User: The target is a helix-turn-helix protein from Bacillaceae.

Target sequence: MKGKRKNRTKLGKWLDQHGIEQQELEQETGVSRNTISRLCNNKTHIPSFPVVQKVIRAVRKVERNAKITDFWDM

Starting nanobody, numbered sequentially: QVQLVESGGGLVQAGGSLRLSCAASRYNFDNVIMQWFRRAPGKEREFVAAIDDLDGSTYYADSVKGRFTISRDHAKNTVSLQMNSLRPEDTAVYYCAIIGLLSSSGSEPLRDYWGQGTRVTVSA

Backbone model:
Amino acid sequence: MKGKRKNRTKLGKWLDQHGIEQQELEQETGVSRNTISRLCNNKTHIPSFPVVQKVIRAVRKVERNAKITDFWDM
Amino acid sequence: QVQLVESGGGLVQAGGSLRLSCAASRYNFDNVIMQWFRRAPGKEREFVAAIDDLDGSTYYADSVKGRFTISRDHAKNTVSLQMNSLRPEDTAVYYCAIIGLLSSSGSEPLRDYWGQGTRVTVSA
Repeated sequence: MKGKRKNRTKLGKWLDQHGIEQQELEQETGVSRNTISRLCNNKTHIPSFPVVQKVIRAVRKVERNAKITDFWDM
Repeated sequence: QVQLVESGGGLVQAGGSLRLSCAASRYNFDNVIMQWFRRAPGKEREFVAAIDDLDGSTYYADSVKGRFTISRDHAKNTVSLQMNSLRPEDTAVYYCAIIGLLSSSGSEPLRDYWGQGTRVTVSA
């Protein structure tokens, strides 16, 4: 827990702020548990665009104007 | 209902260029991500490029970065793919797509829309 909190990604923090569990994001996106865990707890993980697309689609149901660059920096 | 129609495919020599275009029939989209995919013979369909209509940001598969450019013309409701420095391994049917289109209410089932594809052949 402690190490994962220090490595919590922008997406992970966004879920925490909205009271959304990682399991809920899994169900909404169809993305595997292991991938969701990396997206939320591994700041060095670089997702493929197909994965990004599935996740931003789910985020935009909650925050319609959320930008991909809010979560994955370029 | 959305209809996507690709054009601009053809035969070109390696090192050459082609510009693909995709016309969309529906014009009142908000918050769409327009994408190009391709399918080479004997392979699965793969992501090529995307443009996010929200802010104009663009994304590319590693294999095409620096050679391909996606762009959007809002007035004509088209998306284009400029393909430079073409290689034989770029040979594929190219598809325009909108994946997981959100309704304006945000509560409806997501829908995927695909064009019929346009063939690109790059000869050595």

All structures and binding outcomes here are computed, not measured.

Binder Q35 grazes target F49 and Q53, S104 makes a backbone hydrogen bond with target R64, and G106 brushes target K61. What would you anticipate from Q35M, S104K and G106Y?

Expert: A decline in predicted binding. M35 packs against target F49 and Q53, but K104 finds no lasting partner and Y106 only skims target E28 and K61. The pose shifts, and lost packing on target K61 and K67 may outweigh the gains. The starting design remains the running best.

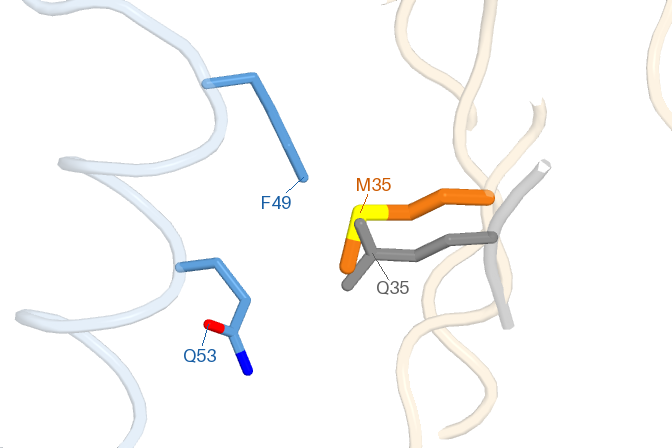
Q35M is shown beside target F49 and Q53, with the old side chain gray, the new one orange and target residues blue. Dashes in these pictures mark polar contacts in a single prediction; only those that persist from model to model count as bonds in the text.

User: Do Q35A, S103G and R111Y compromise recognition? Besides binder Q35, they replace S103, which grazes target R64, and R111, which has no stable contact.

Expert: Yes, predicted recognition is severely compromised. The variant has no reliable pose, so contacts cannot explain the loss.

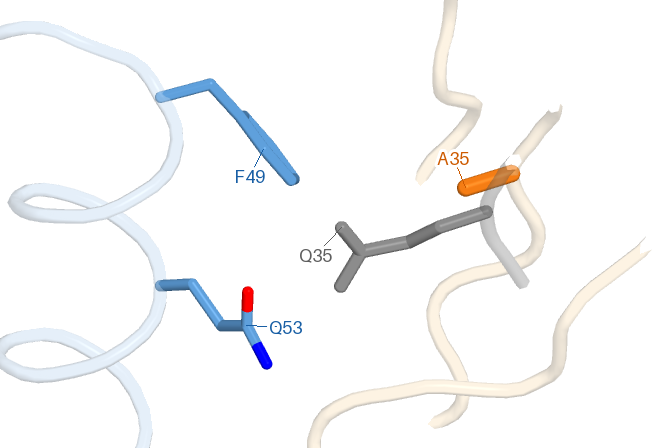
Q35A is shown with target F49 and Q53.

User: Binder Y59 in CDR2 rests against target F49 and I68. What would you expect from Y59L with S104W, at the position bonded to target R64?

Expert: Much weaker predicted binding, with no clear placement. Leucine may cover that hydrophobic patch less well than a ring, though the bulky tryptophan could also be responsible.

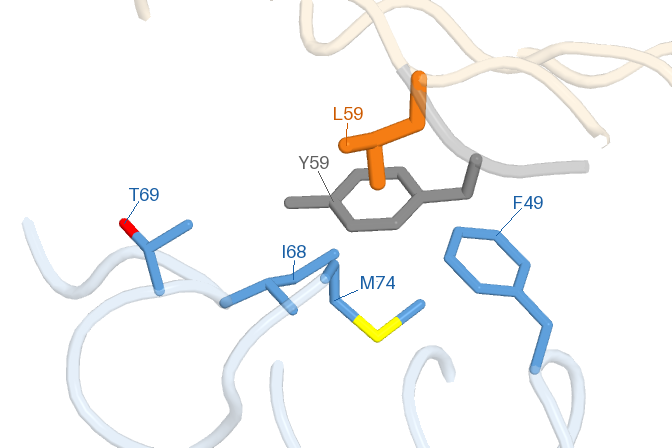
Y59L is shown with target F49, I68, T69 and M74.

User: Binder D52 forms a salt bridge with target R60, while D30 lacks a steady partner and S103 skims target R64. Does the D30P, D52G, S103D variant lose affinity?

Expert: Yes, predicted affinity falls sharply, and the pose is uncertain. Glycine cannot pair with arginine's charge, a plausible cause that this variant does not isolate.

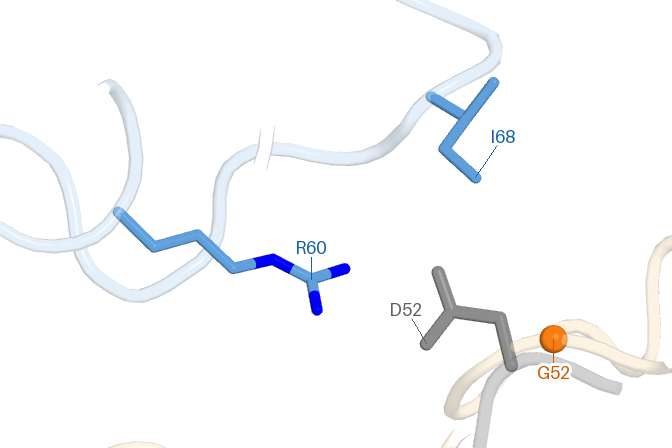
D52G is shown with target R60 and I68.

User: Binder D55 lightly touches target K67 and T69. What would you anticipate from D55N with S104Y, again beside target R64?

Expert: A steep decline in modelled binding, without a dependable pose. Removing a negative charge near lysine may hurt, or position 104 may lack room, since every larger residue there has accompanied a loss.

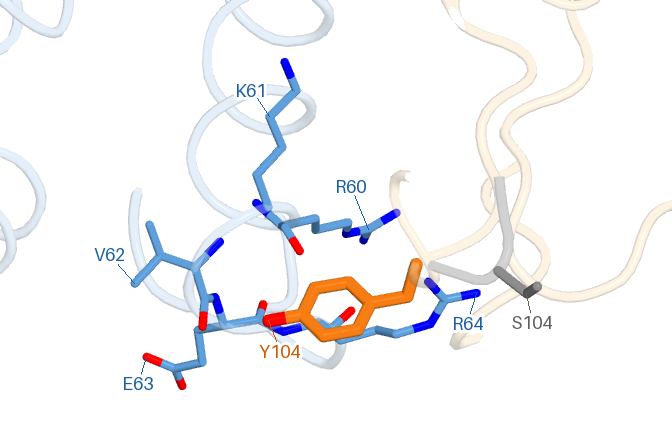
S104Y, overlaid on the earlier design's pose, is shown with target R60 through R64.

User: Binder L54 lies against target N65 and K67, and D112 has no persistent contact. Do L54H and D112E compromise recognition?

Expert: Yes, predicted recognition suffers badly, and no convincing complex emerges. The more polar histidine may fit this target loop poorly, though D112E could contribute.

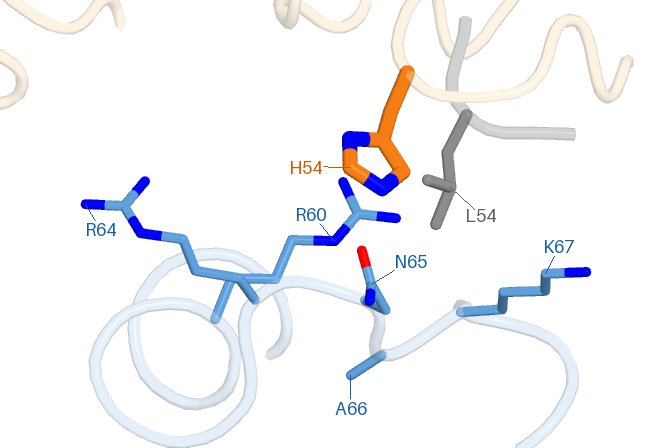
L54H is shown with target R60, N65 and K67.

User: What would you expect Q35Y and Y59D to do? Both original binder residues touch target F49, Q35 only lightly.

Expert: They are predicted to weaken binding greatly, leaving the pose unresolved. Aspartate puts a charge where a ring covered hydrophobic side chains, and tyrosine may crowd position 35.

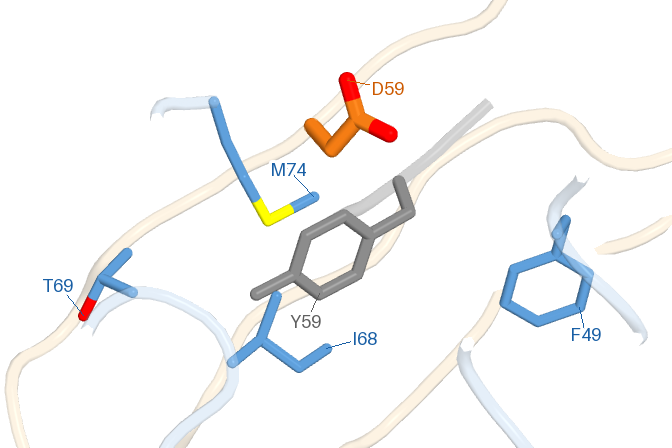
Y59D is shown with target F49, I68, T69 and M74.

User: In the binder's CDR3, I99 makes a backbone hydrogen bond with target Q53, G100 grazes target R57, and L102 leans on target K61. Does the I99Q, G100Q, L102I variant lose affinity?

Expert: No, it gains predicted affinity and becomes the running best. Q99 packs against target Q53, Q100 makes a backbone hydrogen bond with target R57, and I102 meets target R60 and R64. Binder L101 now rests on target R57 and R60, and binder D112 forms a salt bridge with that same R57. The loop seems to settle against the arginines, using both their nonpolar stems and their charge, though no single mutation can take the credit.

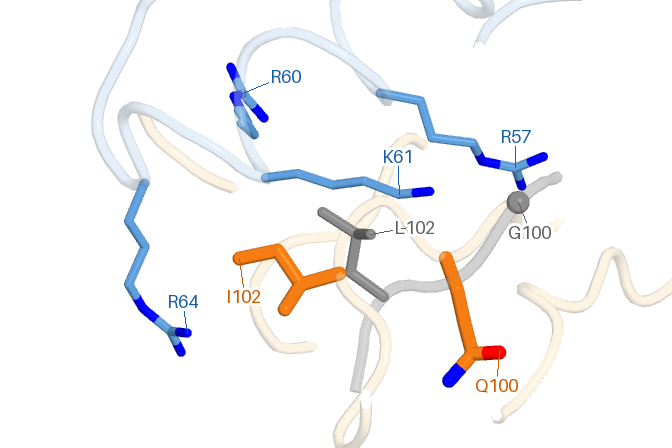
L102I and G100Q are shown with target R57, R60, K61 and R64.

User: In that design, binder I33 contacts target F49, and L101 covers target R57 and R60. What would you anticipate from I33Q and L101D?

Expert: A large decline in predicted binding, with no trustworthy pose. Aspartate might seem suited to arginines, but both mutations remove hydrophobic side chains, and that packing probably matters at one or both sites.

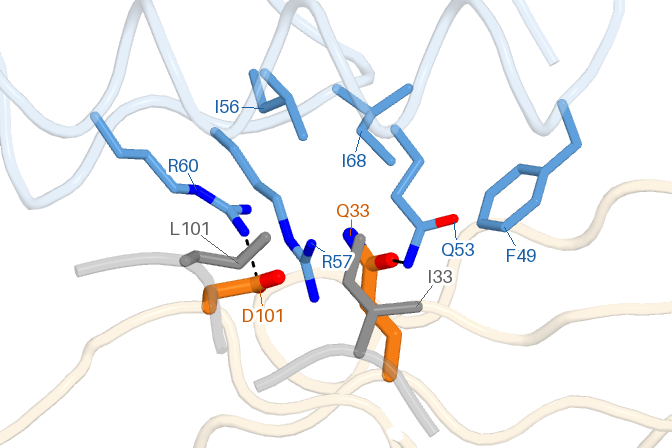
I33Q and L101D are shown with target F49, R57 and R60.

User: Binder Y59 now touches target F49, I68 and M74, while I102 touches target R60 and R64. Do Y59R and I102A compromise recognition?

Expert: Yes, modelled recognition is far poorer, and the placement is unclear. Arginine may suit the hydrophobic patch badly, while alanine offers less packing surface.

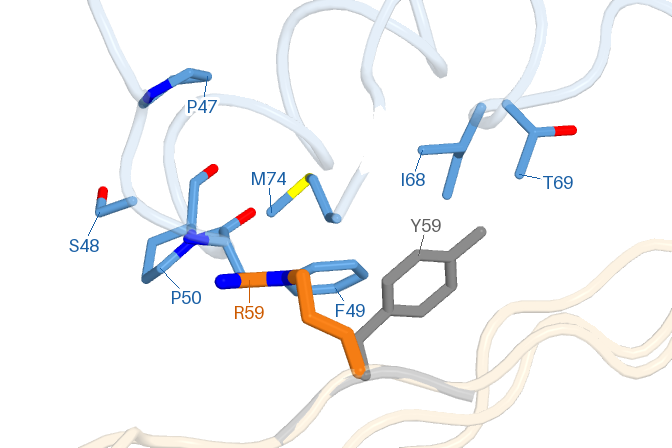
Y59R, overlaid on the earlier design's pose, is shown with target F49, I68 and M74.

User: What would you expect from pairing I102A with Q99I instead? Binder Q99 sits against target Q53.

Expert: Stronger predicted binding, making this the running best. I99 keeps the contact with target Q53, and A102 only brushes target R60 and R64. Binder Q35 trades packing on target F49 for a hydrogen bond to target Q53, which may offset binder L54 losing its packing on target R60 and K67. Since alanine is acceptable here, Y59R is the likelier cause of the previous loss.

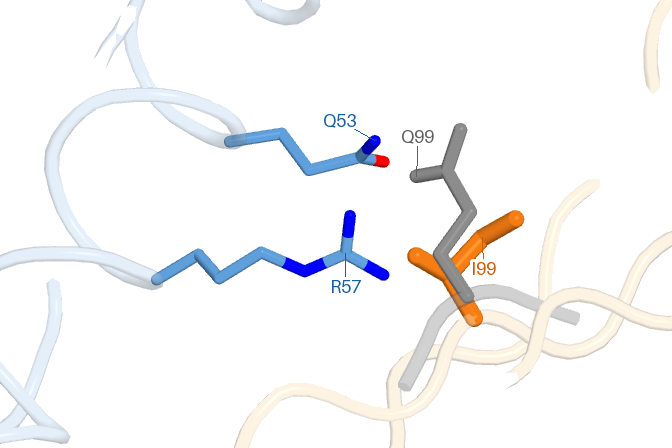
Q99I is shown with target Q53 and R57.

User: Does the I33D, L101F variant lose affinity? Binder I33 still meets target F49, and L101 meets target R57 and R60.

Expert: Yes, much of the predicted affinity is lost, along with any reliable pose. A charge against target F49 is probably costly, and a rigid ring may fit the arginines less well than leucine.

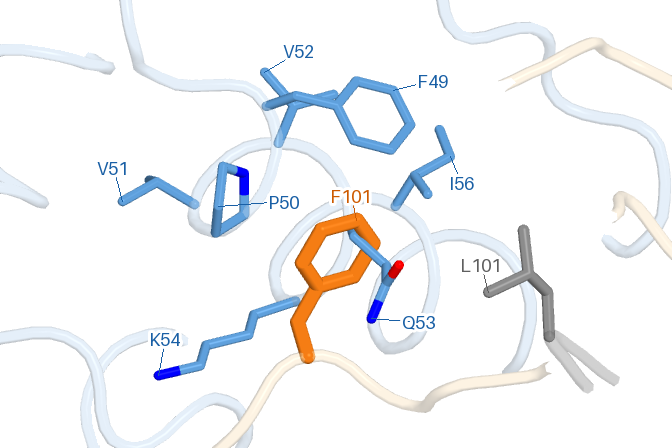
L101F, overlaid on the earlier design's pose, is shown with target F49, Q53 and I56.

User: Binder Q35 hydrogen-bonds to target Q53, and Q100 has its backbone bond with target R57. What would you anticipate from Q35A and Q100P?

Expert: A large decline in computed binding. P100 keeps the backbone bond, but A35 has no steady contact and binder L110 comes off target R57. New contacts from binder N31 to target R60 and binder D112 to target Q53 do not compensate. Losing glutamine's bond at 35 may be to blame, or proline may strain the loop.

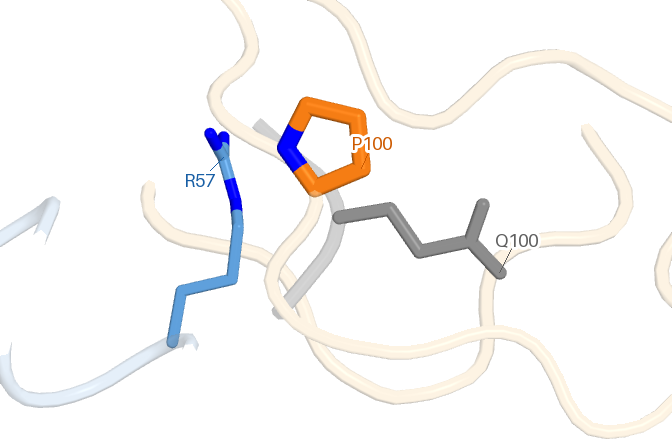
Q100P is shown with target R57.

User: Binder D52 and D112 form salt bridges with target R60 and R57 respectively, and Y59 covers the patch around target F49. Do D52Y, Y59W and D112Y compromise recognition?

Expert: Yes, predicted recognition drops drastically, with no settled pose. Removing both salt bridges could be enough, so this says little about tryptophan itself.

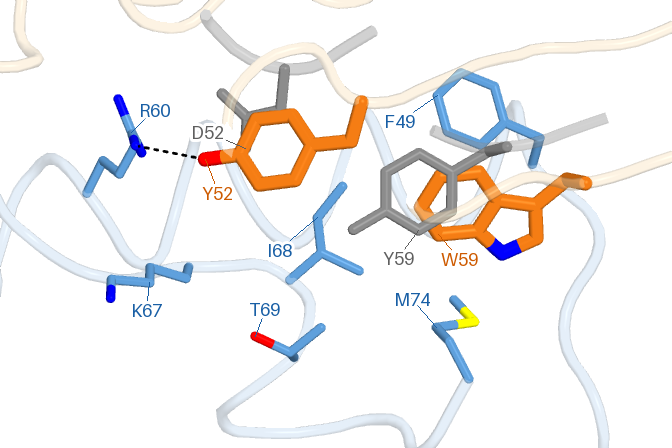
Y59W and D52Y are shown with target F49, R60, I68 and M74.

User: What would you expect from Y59V and A102E? Binder Y59 lies on that same patch, and A102 grazes target R60 and R64.

Expert: Far weaker predicted binding and an uncertain pose. Valine probably cannot span the patch, and glutamate near the arginines does not rescue the variant.

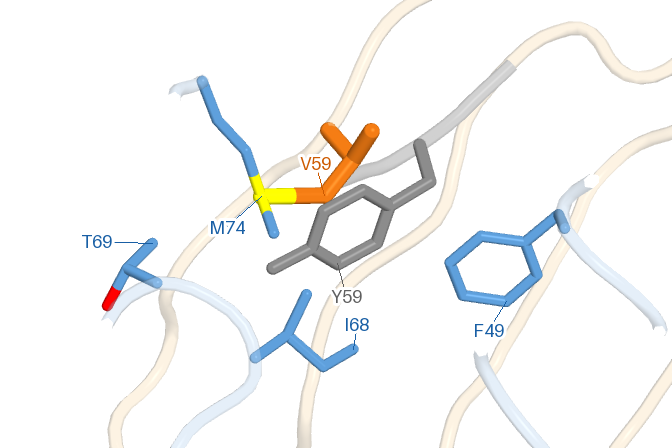
Y59V is shown with target F49, I68, T69 and M74.

User: Binder N31 hydrogen-bonds to target R60 and the backbone of target R64, L54 contacts target N65, and L110 contacts target R57. Does the N31E, L54W, L110Q variant lose affinity?

Expert: Yes, predicted affinity falls steeply, without a credible pose. Glutamate cannot donate a side-chain hydrogen bond as asparagine can, and replacing either leucine may spoil the packing.

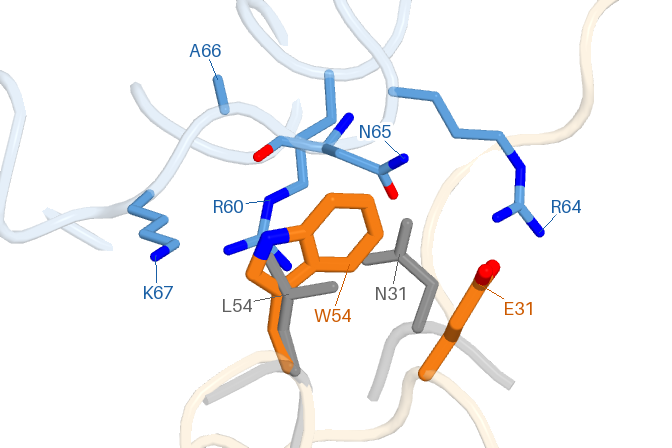
L54W and N31E, overlaid on the earlier design's pose, are shown with target R60, R64 and N65.

User: Binder D52 pairs with target R60, and D55 rests against target K67. What would you anticipate from D52W and D55Q?

Expert: A sharp decline in predicted binding, with no dependable placement. Losing two negative charges beside basic residues probably hurts, as may tryptophan's bulk.

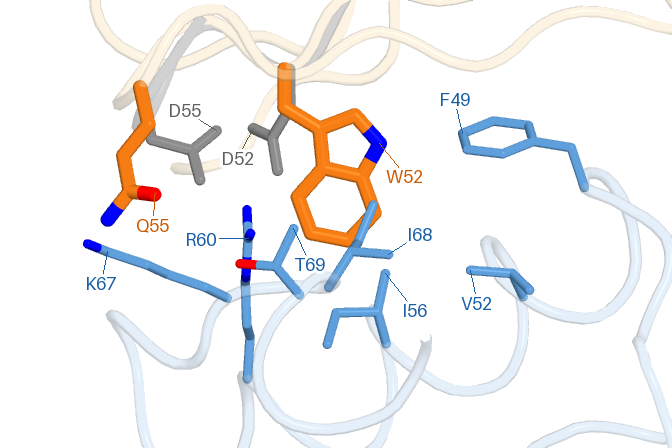
D52W and D55Q, overlaid on the earlier design's pose, are shown with target F49, R60 and K67.

User: Which design is best overall?

Expert: The best carries G100Q and L102A, with position 99 back to isoleucine: QVQLVESGGGLVQAGGSLRLSCAASRYNFDNVIMQWFRRAPGKEREFVAAIDDLDGSTYYADSVKGRFTISRDHAKNTVSLQMNSLRPEDTAVYYCAIIQLASSSGSEPLRDYWGQGTRVTVSA

Its predicted binding is far better than the starting design's, although confidence in the modelled interface is moderate.

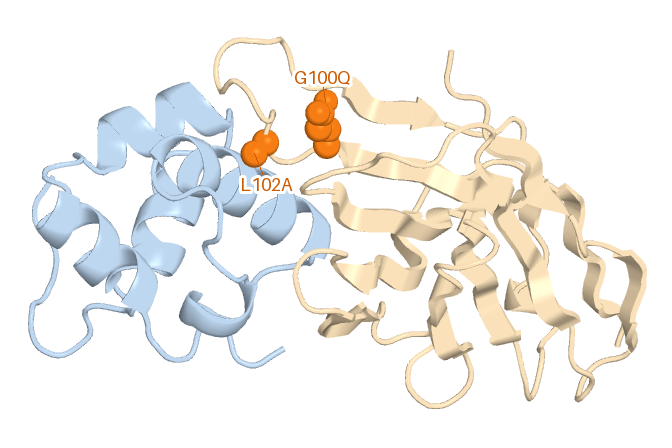
The final complex is shown with the target pale blue, the binder pale orange and side chains that differ from the start as orange spheres.

User: What does this target want from a binder?

Expert: The predictions favor hydrophobic cover for target F49 from binder I33, F47, A50 and Y59, with the tyrosine also reaching target I68 and M74. For the arginines, they favor acidic partners: binder D112, D52 and D30 pair with target R57, R60 and R64 respectively, while binder L101 and L110 supply aliphatic packing. Amides at binder 31 and 35 provide hydrogen bonds. In CDR3, the favored combination has glutamine at 100 beside target R57, with alanine sufficient at 102.

They argue against polar or charged replacements for binder I33, replacing Y59, removing the charge of D52, and adding bulk at 104. Because every variant combines mutations, these preferences at single positions remain inferences.